Target, a plasmid stabilization system protein from Verrucomicrobiota: MKPIGVHAEAMEELADAMAFYESRAAGLGIDLQEKVDAAFARIQQSPEAWPPHKRGRFRKFFVERFPYVVFYLELPESILIVAIAHASRRPDYWTRRRVAE

Starting antibody Fv, with the heavy chain (HC) and light chain (LC) each numbered sequentially: VH: EVQLQESGPSLVKPSQTLSLTCSVTGDSVTSLAWSWIRKFPGNKLEYMGYINIDGSTGYHPSLKSRISITRDTSKNQYYLQLNSVTTEDTATYYCASGLGDVWGAGTTVTVSS VL: DIVLTQSPATLSVTPGDSVSLSCRASQSVKYFLHWYQQKSHESPRLLIKYLSVRVSGIPSRFSGSGSGTDFTLSINSVETEDFGMYFCQQSYKKIATFGGGTKLEIK

In silico complex, binder last:
Amino acid sequence: MKPIGVHAEAMEELADAMAFYESRAAGLGIDLQEKVDAAFARIQQSPEAWPPHKRGRFRKFFVERFPYVVFYLELPESILIVAIAHASRRPDYWTRRRVAE
Amino acid sequence: EVQLQESGPSLVKPSQTLSLTCSVTGDSVTSLAWSWIRKFPGNKLEYMGYINIDGSTGYHPSLKSRISITRDTSKNQYYLQLNSVTTEDTATYYCASGLGDVWGAGTTVTVSS
Amino acid sequence: DIVLTQSPATLSVTPGDSVSLSCRASQSVKYFLHWYQQKSHESPRLLIKYLSVRVSGIPSRFSGSGSGTDFTLSINSVETEDFGMYFCQQSYKKIATFGGGTKLEIK
């Protein structure tokens, strides 16, 4: 299985999302993190199994229980998580993020 | 902008109940989780407990027998009640958002006979 | 009960020095580790959330790093406004705990 890498801006999105849920109830940020980790594991196990995002090279995975979408790209030696986006955000705000080749 | 302000007595006698109020402005007291945190002489911080948006609470195990955190939506306030205080409860008491990104100014409470 | 141990207790430095503050957890808190600053006569201020993510408005000279049980707050080129207390906090449990603090003071 290829290792998971997380784009710095995606990590910031995850931290902000965890902070948001934790601000509502103690422990909700942990619950979100667990569902995101489960999403990463499923992507890592079968990176080609999930829906493509439009006509580009990105794929998406919907996070269980939370309104977040994981956008990722399979690279030759790794899988890069490019965004962890709230479902209500403007589509494709993350597509210009730099991707190491 | 959320703002928090503590109020209550600055001096409480041993064995009495310490009661503090946190007044919330800029948001509803039911929109966020809130906490009470205290700072002892010597700069040690203790997270005392929280109240979530659904009203559920959790407390530090060492305080569980004598602490209560409640809220009043009509006054937009939440409260700390600490029973049976001793001189070891002398501290600066802070209200804070559950995340800890907004804090009140703090109120110093001395427990002394 | 998760104990956070901060070291050193006091750091005496000259403005312009770069410093590292240590926080060690008694068990893994993954990346649920946060850093606060408390200057004299002020309330605590959240600097770094979730291991390494600076809160909006925090200068880039502050950075967090580490893993699991060993965490570091780094301040590159300390400024006079940085003197005060620094606390780590874990949120891996619903009841948070704080480290004992490190005092950053002028040499």
């Amino acid at each position: 299985m290829k290792p998971i890498g997380v784009h710095a801006e995606a990590m910031e999105e995850l931290a902000d999302a965890m902070a948001f849920y934790e601000s509502r109830a103690a422990g909700l940020g942990i619950d979100l993190q667990e569902k995101v980790d489960a999403a990463f594991a499923r992507i890592q196990q079968s990176p080609e199994a999930w829906p493509p995002h439009k006509r580009g090279r990105f794929r998406k995975f919907f996070v269980e229980r939370f309104p977040y979408v994981v956008f990722y790209l399979e690279l030759p030696e790794s899988i890069l998580i490019v965004a962890i986006a709230h479902a209500s955000r403007r589509p494709d705000y993350w597509t210009r993020r730099r991707v190491a080749e | 902008e959320v703002q928090l302000q503590e109020s209550g007595p600055s001096l409480v006698k041993p064995s009495q109940t310490l009661s503090l109020t946190c007044s919330v402005t800029g948001d509803s007291v039911t929109s966020l989780a809130w906490s009470w945190i205290r700072k002892f002489p010597g700069n040690k911080l203790e997270y005392m407990g929280y109240i979530n948006i659904d009203g559920s609470t959790g407390y530090h195990p060492s305080l569980k027998s004598r602490i209560s955190i409640t809220r009043d939506t009509s006054k937009n306030q939440y409260y700390l009640q600490l029973n049976s205080v001793t001189t070891e409860d002398t501290a600066t008491y802070y209200c804070a958002s559950g995340l800890g990104d907004v804090w009140g100014a703090g109120t110093t409470v001395t427990v002394s006979s | 009960d998760i104990v956070l141990t901060q070291s050193p207790a006091t750091l005496s430095v000259t403005p312009g020095d770069s410093v590292s503050l240590s926080c060690r957890a008694s068990q893994s808190v993954k990346y649920f580790l946060h850093w606060y600053q408390q200057k004299s006569h002020e309330s605590p201020r959240l600097l770094i959330k979730y291991l390494s993510v600076r809160v909006s408005g925090i200068p880039s000279r502050f950075s967090g790093s580490g893993s699991g049980t060993d965490f570091t707050l780094s301040i590159n080129s300390v400024e006079t406004e940085d003197f005060g207390m620094y606390f780590c906090q874990q949120s891996y449990k619903k009841i948070a705990t704080f480290g004992g603090g490190t005092k950053l003071e002028i040499k």

All structures and binding effects here are computed estimates that only experiments could confirm.

## Mutant 1: LC A96K

LC A96K plausibly made the interface more stable. The alanine in CDR-L3 had no lasting contact, whereas lysine reached target E22 and formed a salt bridge, the likely source of the gain. This became the parent sequence.

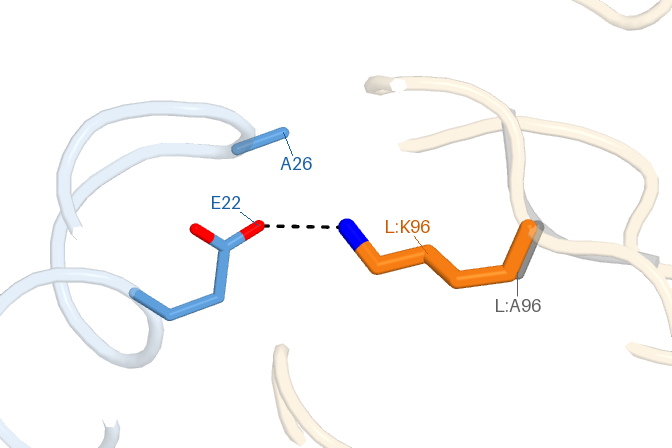
LC A96K near target E22 and A26, with the old side chain gray, the new one orange and target residues blue. Here and below, any dashes link polar atoms that lie close in one sampled model; a bond that most other predictions lack is treated as absent in the text.

## Mutant 2: HC S31L + LC F32Y

HC S31L + LC F32Y was expected to lower affinity sharply and was dropped. HC L31 gained a backbone hydrogen bond to target R24, while LC Y32 kept target I30 and Q33 but lost M18. Neither edit could be blamed alone.

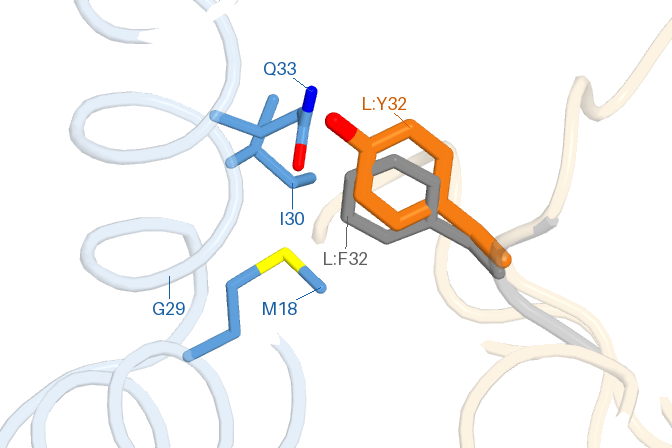
LC F32Y with target M18, I30 and Q33.

## Mutant 3: HC G98N + LC F32N

With HC G98N + LC F32N, the target was predicted to be engaged better, and both edits were kept. HC N98 only grazed target E22 and A26. LC N32 traded the ring's contacts with target M18, I30 and Q33 for a hydrogen bond to Q33. Nearby, LC K30 gained a salt bridge to target D37, and LC Y31 reached target M11 and L14. The smaller residue may have let CDR-L1 settle closer, though neither edit was isolated.

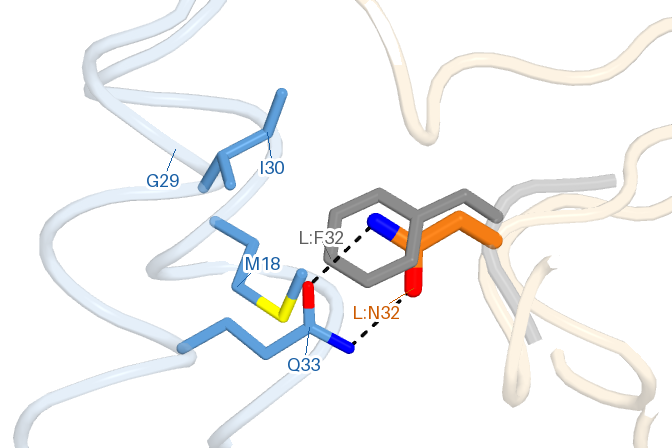
LC F32N with target M18, I30 and Q33.

## Mutant 4: HC S31N

After HC S31N, the modelled complex formed about as readily. A faint touch on target R24 became a backbone hydrogen bond, apparently of little value. The parent sequence stayed.

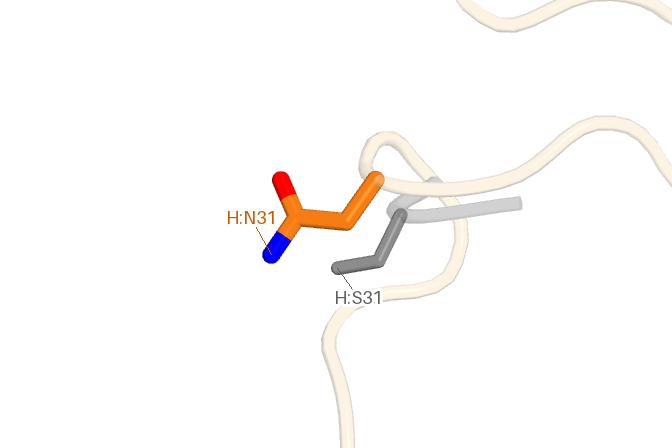
HC S31N, with no target residue close enough to be drawn.

## Mutant 5: LC Y50A

Predicted binding deteriorated with LC Y50A, which was discarded. The CDR-L2 tyrosine had covered A15, M18 and A19, a nonpolar patch on a target helix. Alanine reached only A15, presumably burying too little of it.

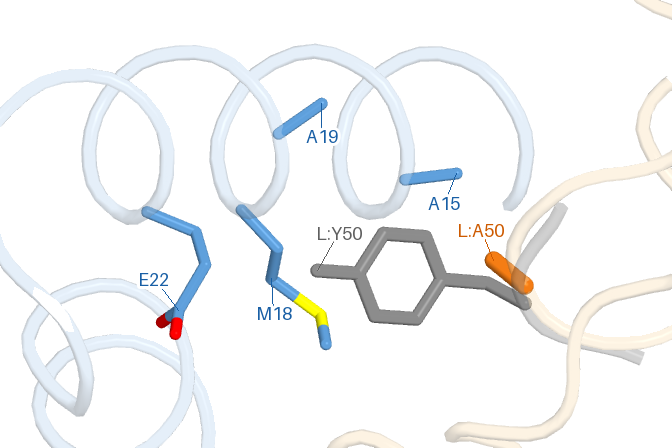
LC Y50A facing target A15, M18 and A19.

## Mutant 6: LC Y50I

LC Y50I gave an inferior predicted binder and was not kept. Isoleucine held target A15 and M18 but missed A19, while LC Y31 exchanged target M11 for a hydrogen bond to D37. Hydrophobicity without the ring's reach seemed insufficient.

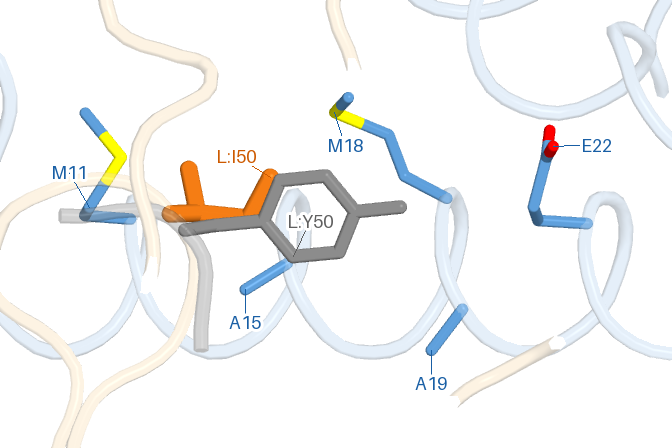
LC Y50I facing target A15, M18 and A19.

## Mutant 7: HC Y50I + HC N52F

The interface after HC Y50I + HC N52F was plausibly as stable as before, so the parent sequence stood. In CDR-H2, I50 lost target A26, while F52 lay against A25 and A26 in place of asparagine's hydrogen bond to the A26 backbone. The backbone bond to target S23 also moved from HC A33 to HC I53. Gains and losses may have cancelled.

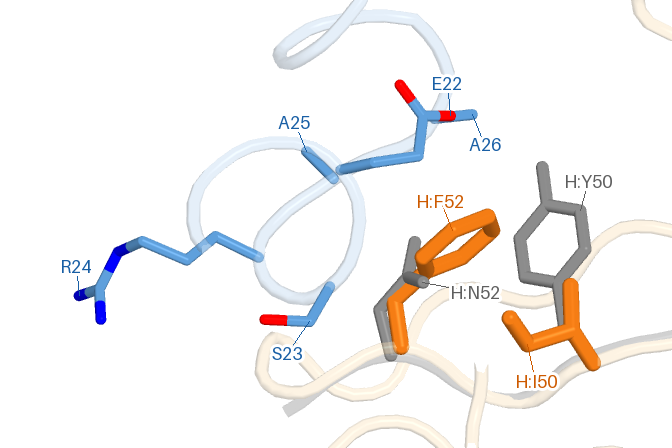
HC Y50I + HC N52F near target S23 to A26, with the old binder laid onto the new pose.

## Mutant 8: LC Y50N + LC V53Y

LC Y50N + LC V53Y was expected to lower affinity and was set aside. LC N50 only skimmed target A15 and M18. LC Y53 added target M11 to valine's E12 and A15, but a ring there apparently could not replace the one at 50.

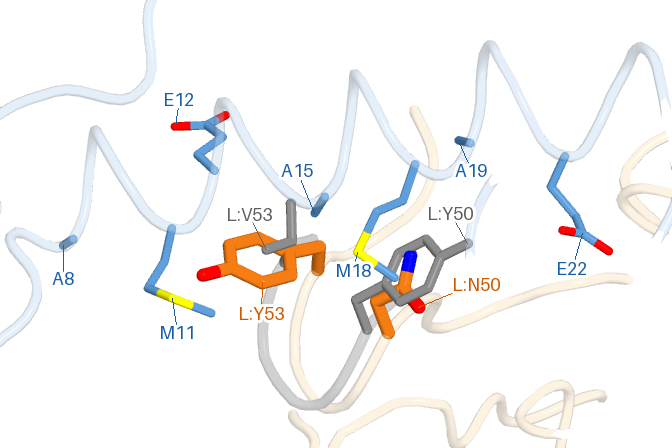
LC Y50N + LC V53Y along target M11, E12, A15 and M18.

## Mutant 9: LC Y31V

With LC Y31V, modelled engagement matched the parent sequence, which was retained. Tyrosine had touched target M11, L14 and M18 and hydrogen-bonded to Q33, whereas valine merely brushed M18 and Q33. The contacts did not explain why this cost so little.

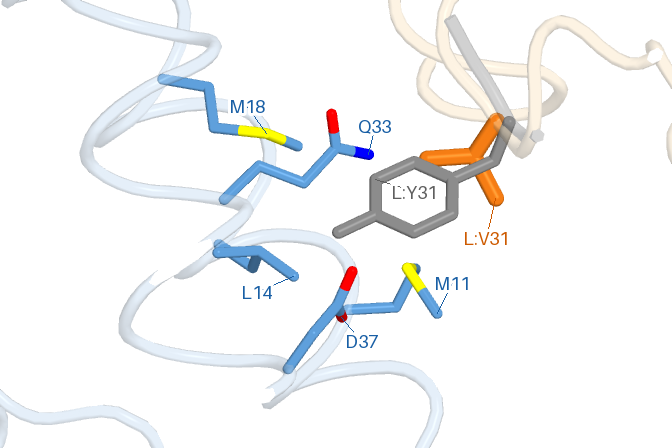
LC Y31V with target M11, L14, M18 and Q33.

## Mutant 10: HC A33G + LC N32F

After HC A33G + LC N32F, the complex was predicted to form less readily, and the pair was dropped. HC G33 kept the backbone bond to target S23 but lost R24. The restored LC F32 touched target M18, G29, I30 and Q33, yet both LC hydrogen bonds to Q33, from 31 and 32, disappeared, as did Y31's contact with target L14. The ring may have displaced its neighbor.

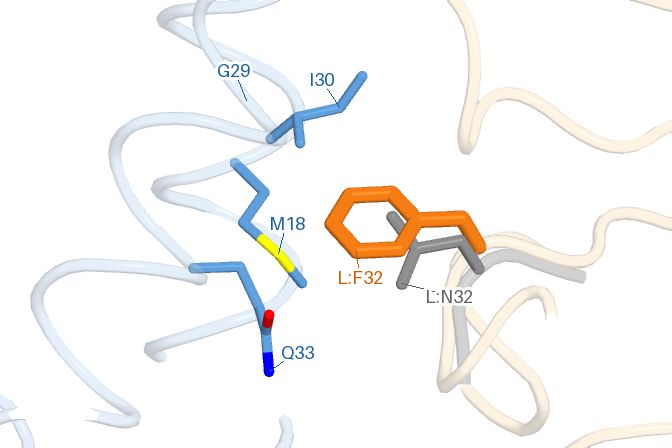
LC N32F with target M18, G29, I30 and Q33.

## Mutant 11: LC V53I

Predicted binding held steady with LC V53I. The larger side chain met the same target residues, E12 and A15, and LC Y31 slipped off target L14. The parent sequence was unchanged.

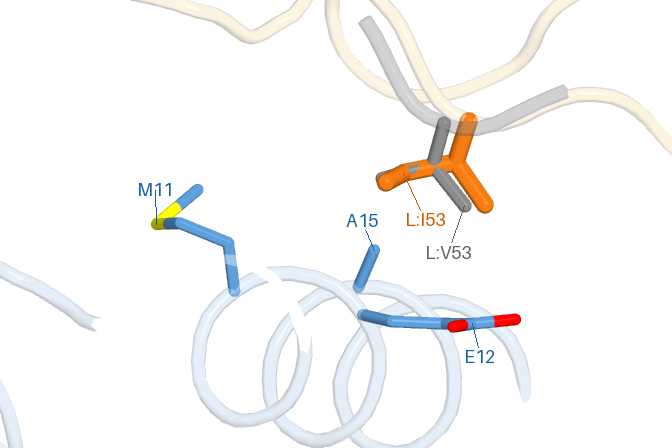
LC V53I beside target E12 and A15.

## Mutant 12: HC A33T + LC Y50W

HC A33T + LC Y50W made a poorer binder in the model and was rejected. Tryptophan covered the same patch as tyrosine. Threonine added hydrogen bonds to the target backbone from S23 to A25, but HC L32 lost target S23 and HC I53 lost its backbone bond to R24. Crowding at HC 33 was one possible cause, with tryptophan's share unresolved.

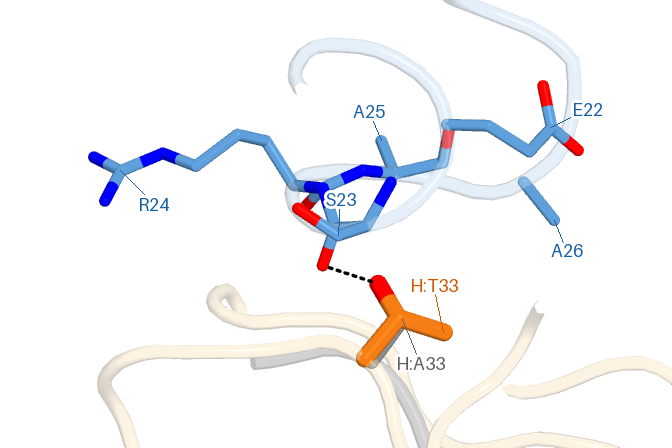
HC A33T against target S23, R24 and A25.

## Mutant 13: LC Y50I + LC V53R

LC Y50I + LC V53R plausibly left the interface less stable and was not carried forward. Arginine formed salt bridges with target E12 and D16, but isoleucine again missed target A19. Complementary charge did not appear to rescue the missing ring.

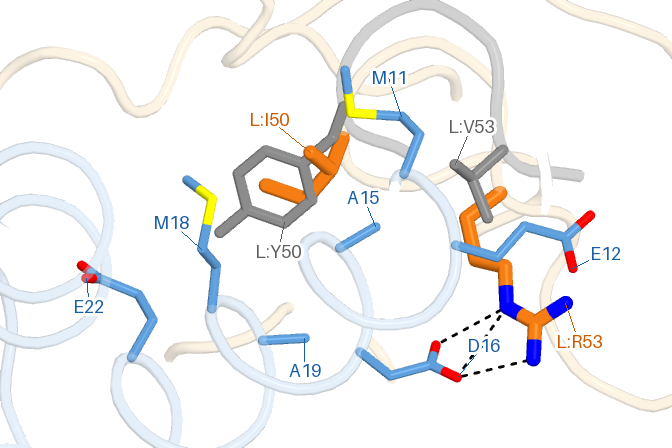
LC Y50I + LC V53R with target E12, A15, D16 and M18.

## Mutant 14: LC Y31I + LC V53T

LC Y31I + LC V53T was expected to raise affinity and became the parent sequence. Of tyrosine's partners, LC I31 kept only target L14, while LC T53 matched valine's contacts with target E12 and A15. Isoleucine may suit nonpolar L14, and a hydroxyl may suit charged E12, but the contacts did not explain the gain or apportion it.

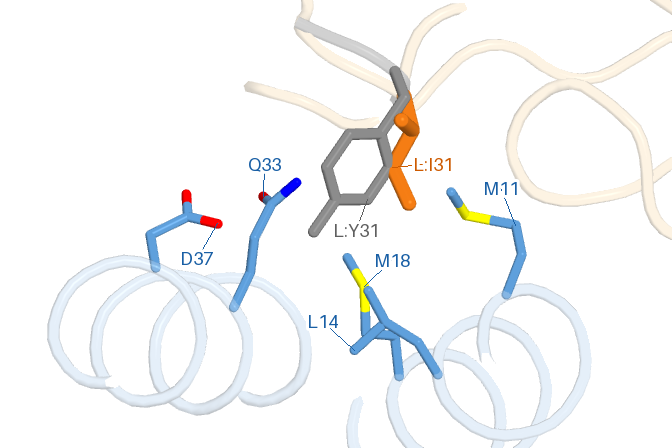
LC Y31I with target M11, L14, M18 and Q33.

## Mutant 15: HC A33G

With HC A33G alone, the target was predicted to be engaged equally well, and the parent sequence stayed. Glycine lost target R24 but preserved the backbone bond to S23, which HC N98 now also touched. In hindsight, this pointed to LC N32F as the liability in mutant 10, albeit on a different parent sequence.

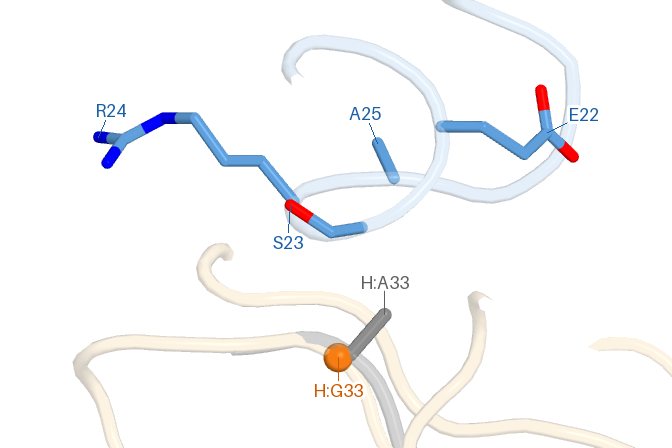
HC A33G beside target S23 and R24.

## Mutant 16: HC L32F + LC K93R

After HC L32F + LC K93R, the computed complex formed as readily as before, and neither edit was adopted. HC F32 loosened the contact with target S23, and LC R93, like lysine, hardly reached target I30. HC N98 gained a hydrogen bond to the target's E22 backbone, with no evident net benefit.

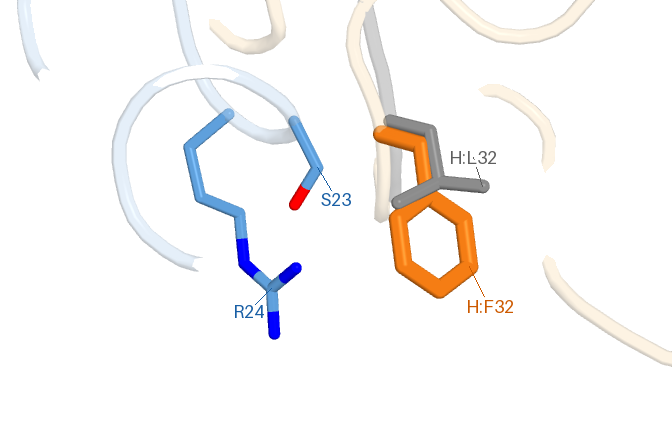
HC L32F near target S23 and R24.

## Mutant 17: HC A33F + LC K93Y

Predicted binding deteriorated greatly with HC A33F + LC K93Y, so both were discarded. HC F33 touched target E22, S23, A25 and A26, but the backbone bonds from HC 33 to S23 and HC I53 to R24 vanished. LC Y93 made no lasting contact, and LC K94 lost target A26 and G27. The phenylalanine may have pried the target loop away, though it was not tested alone.

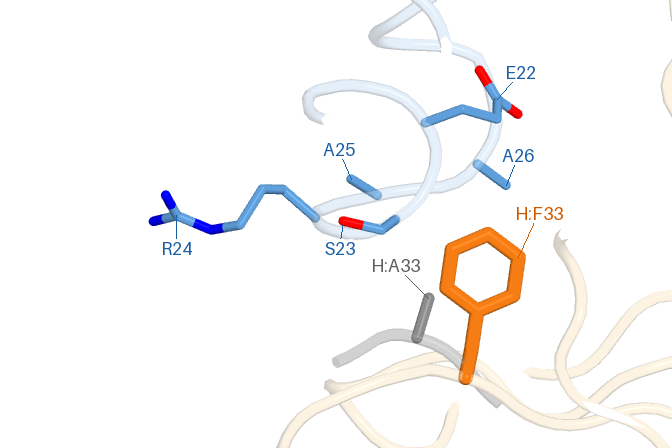
HC A33F against target E22 to A26.

## Mutant 18: HC A33S + LC Y50P

HC A33S + LC Y50P gave a far inferior predicted binder and was dropped. Serine preserved alanine's contacts, making proline the likelier cause. It scarcely reached target A15 and probably distorted CDR-L2: LC K49 lost its salt bridge to target D16, and LC T53 lost A15. LC I31 also left target L14.

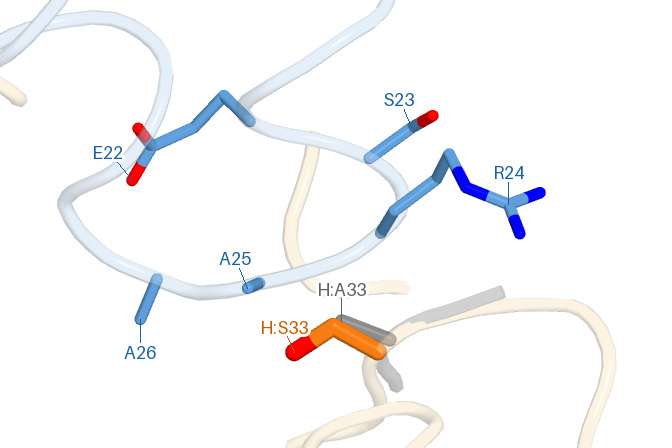
HC A33S beside target S23 and R24.

## The resulting design

The best design was mutant 14, carrying HC G98N + LC Y31I + LC F32N + LC V53T + LC A96K. It was predicted to bind far better than the start, with a confidently modelled interface.

Final sequence: VH: EVQLQESGPSLVKPSQTLSLTCSVTGDSVTSLAWSWIRKFPGNKLEYMGYINIDGSTGYHPSLKSRISITRDTSKNQYYLQLNSVTTEDTATYYCASNLGDVWGAGTTVTVSS VL: DIVLTQSPATLSVTPGDSVSLSCRASQSVKINLHWYQQKSHESPRLLIKYLSTRVSGIPSRFSGSGSGTDFTLSINSVETEDFGMYFCQQSYKKIKTFGGGTKLEIK

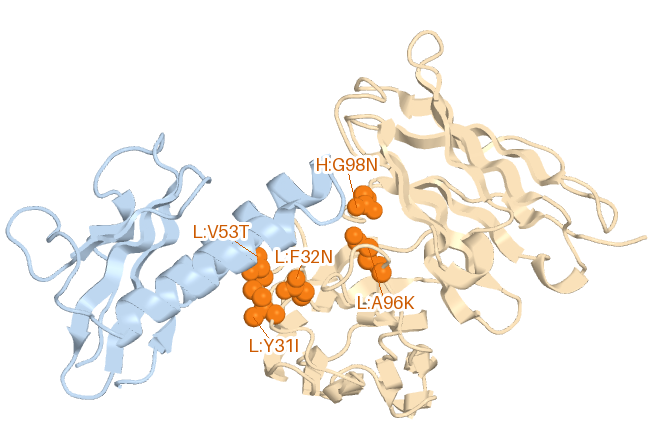
The final complex, with the target pale blue, the binder pale orange and side chains changed from the start as orange spheres.

## What the target wants

The predictions favored tyrosine at LC 50, spanning target A15, M18 and A19, and lysine at LC 96, paired with target E22. LC K49 and K30 supplied further salt bridges to target D16 and D37. In CDR-L1, they favored a small polar residue at 32 for target Q33, while 31 did not need a ring and ended as isoleucine against L14. LC 53 accepted valine, isoleucine or threonine.

Around target S23 to G27, the models favored a small residue at HC 33, alanine or glycine, leaving room for the backbone bonds from HC 33 and I53. HC Y50, HC N52 and LC K94 covered the rest of that loop.

The predictions argued against shrinking LC 50 and, on the evidence of paired edits, against aromatics at LC 32 or bulk at HC 33. Extra hydrogen bonds or salt bridges did not pay when they came at the expense of these features.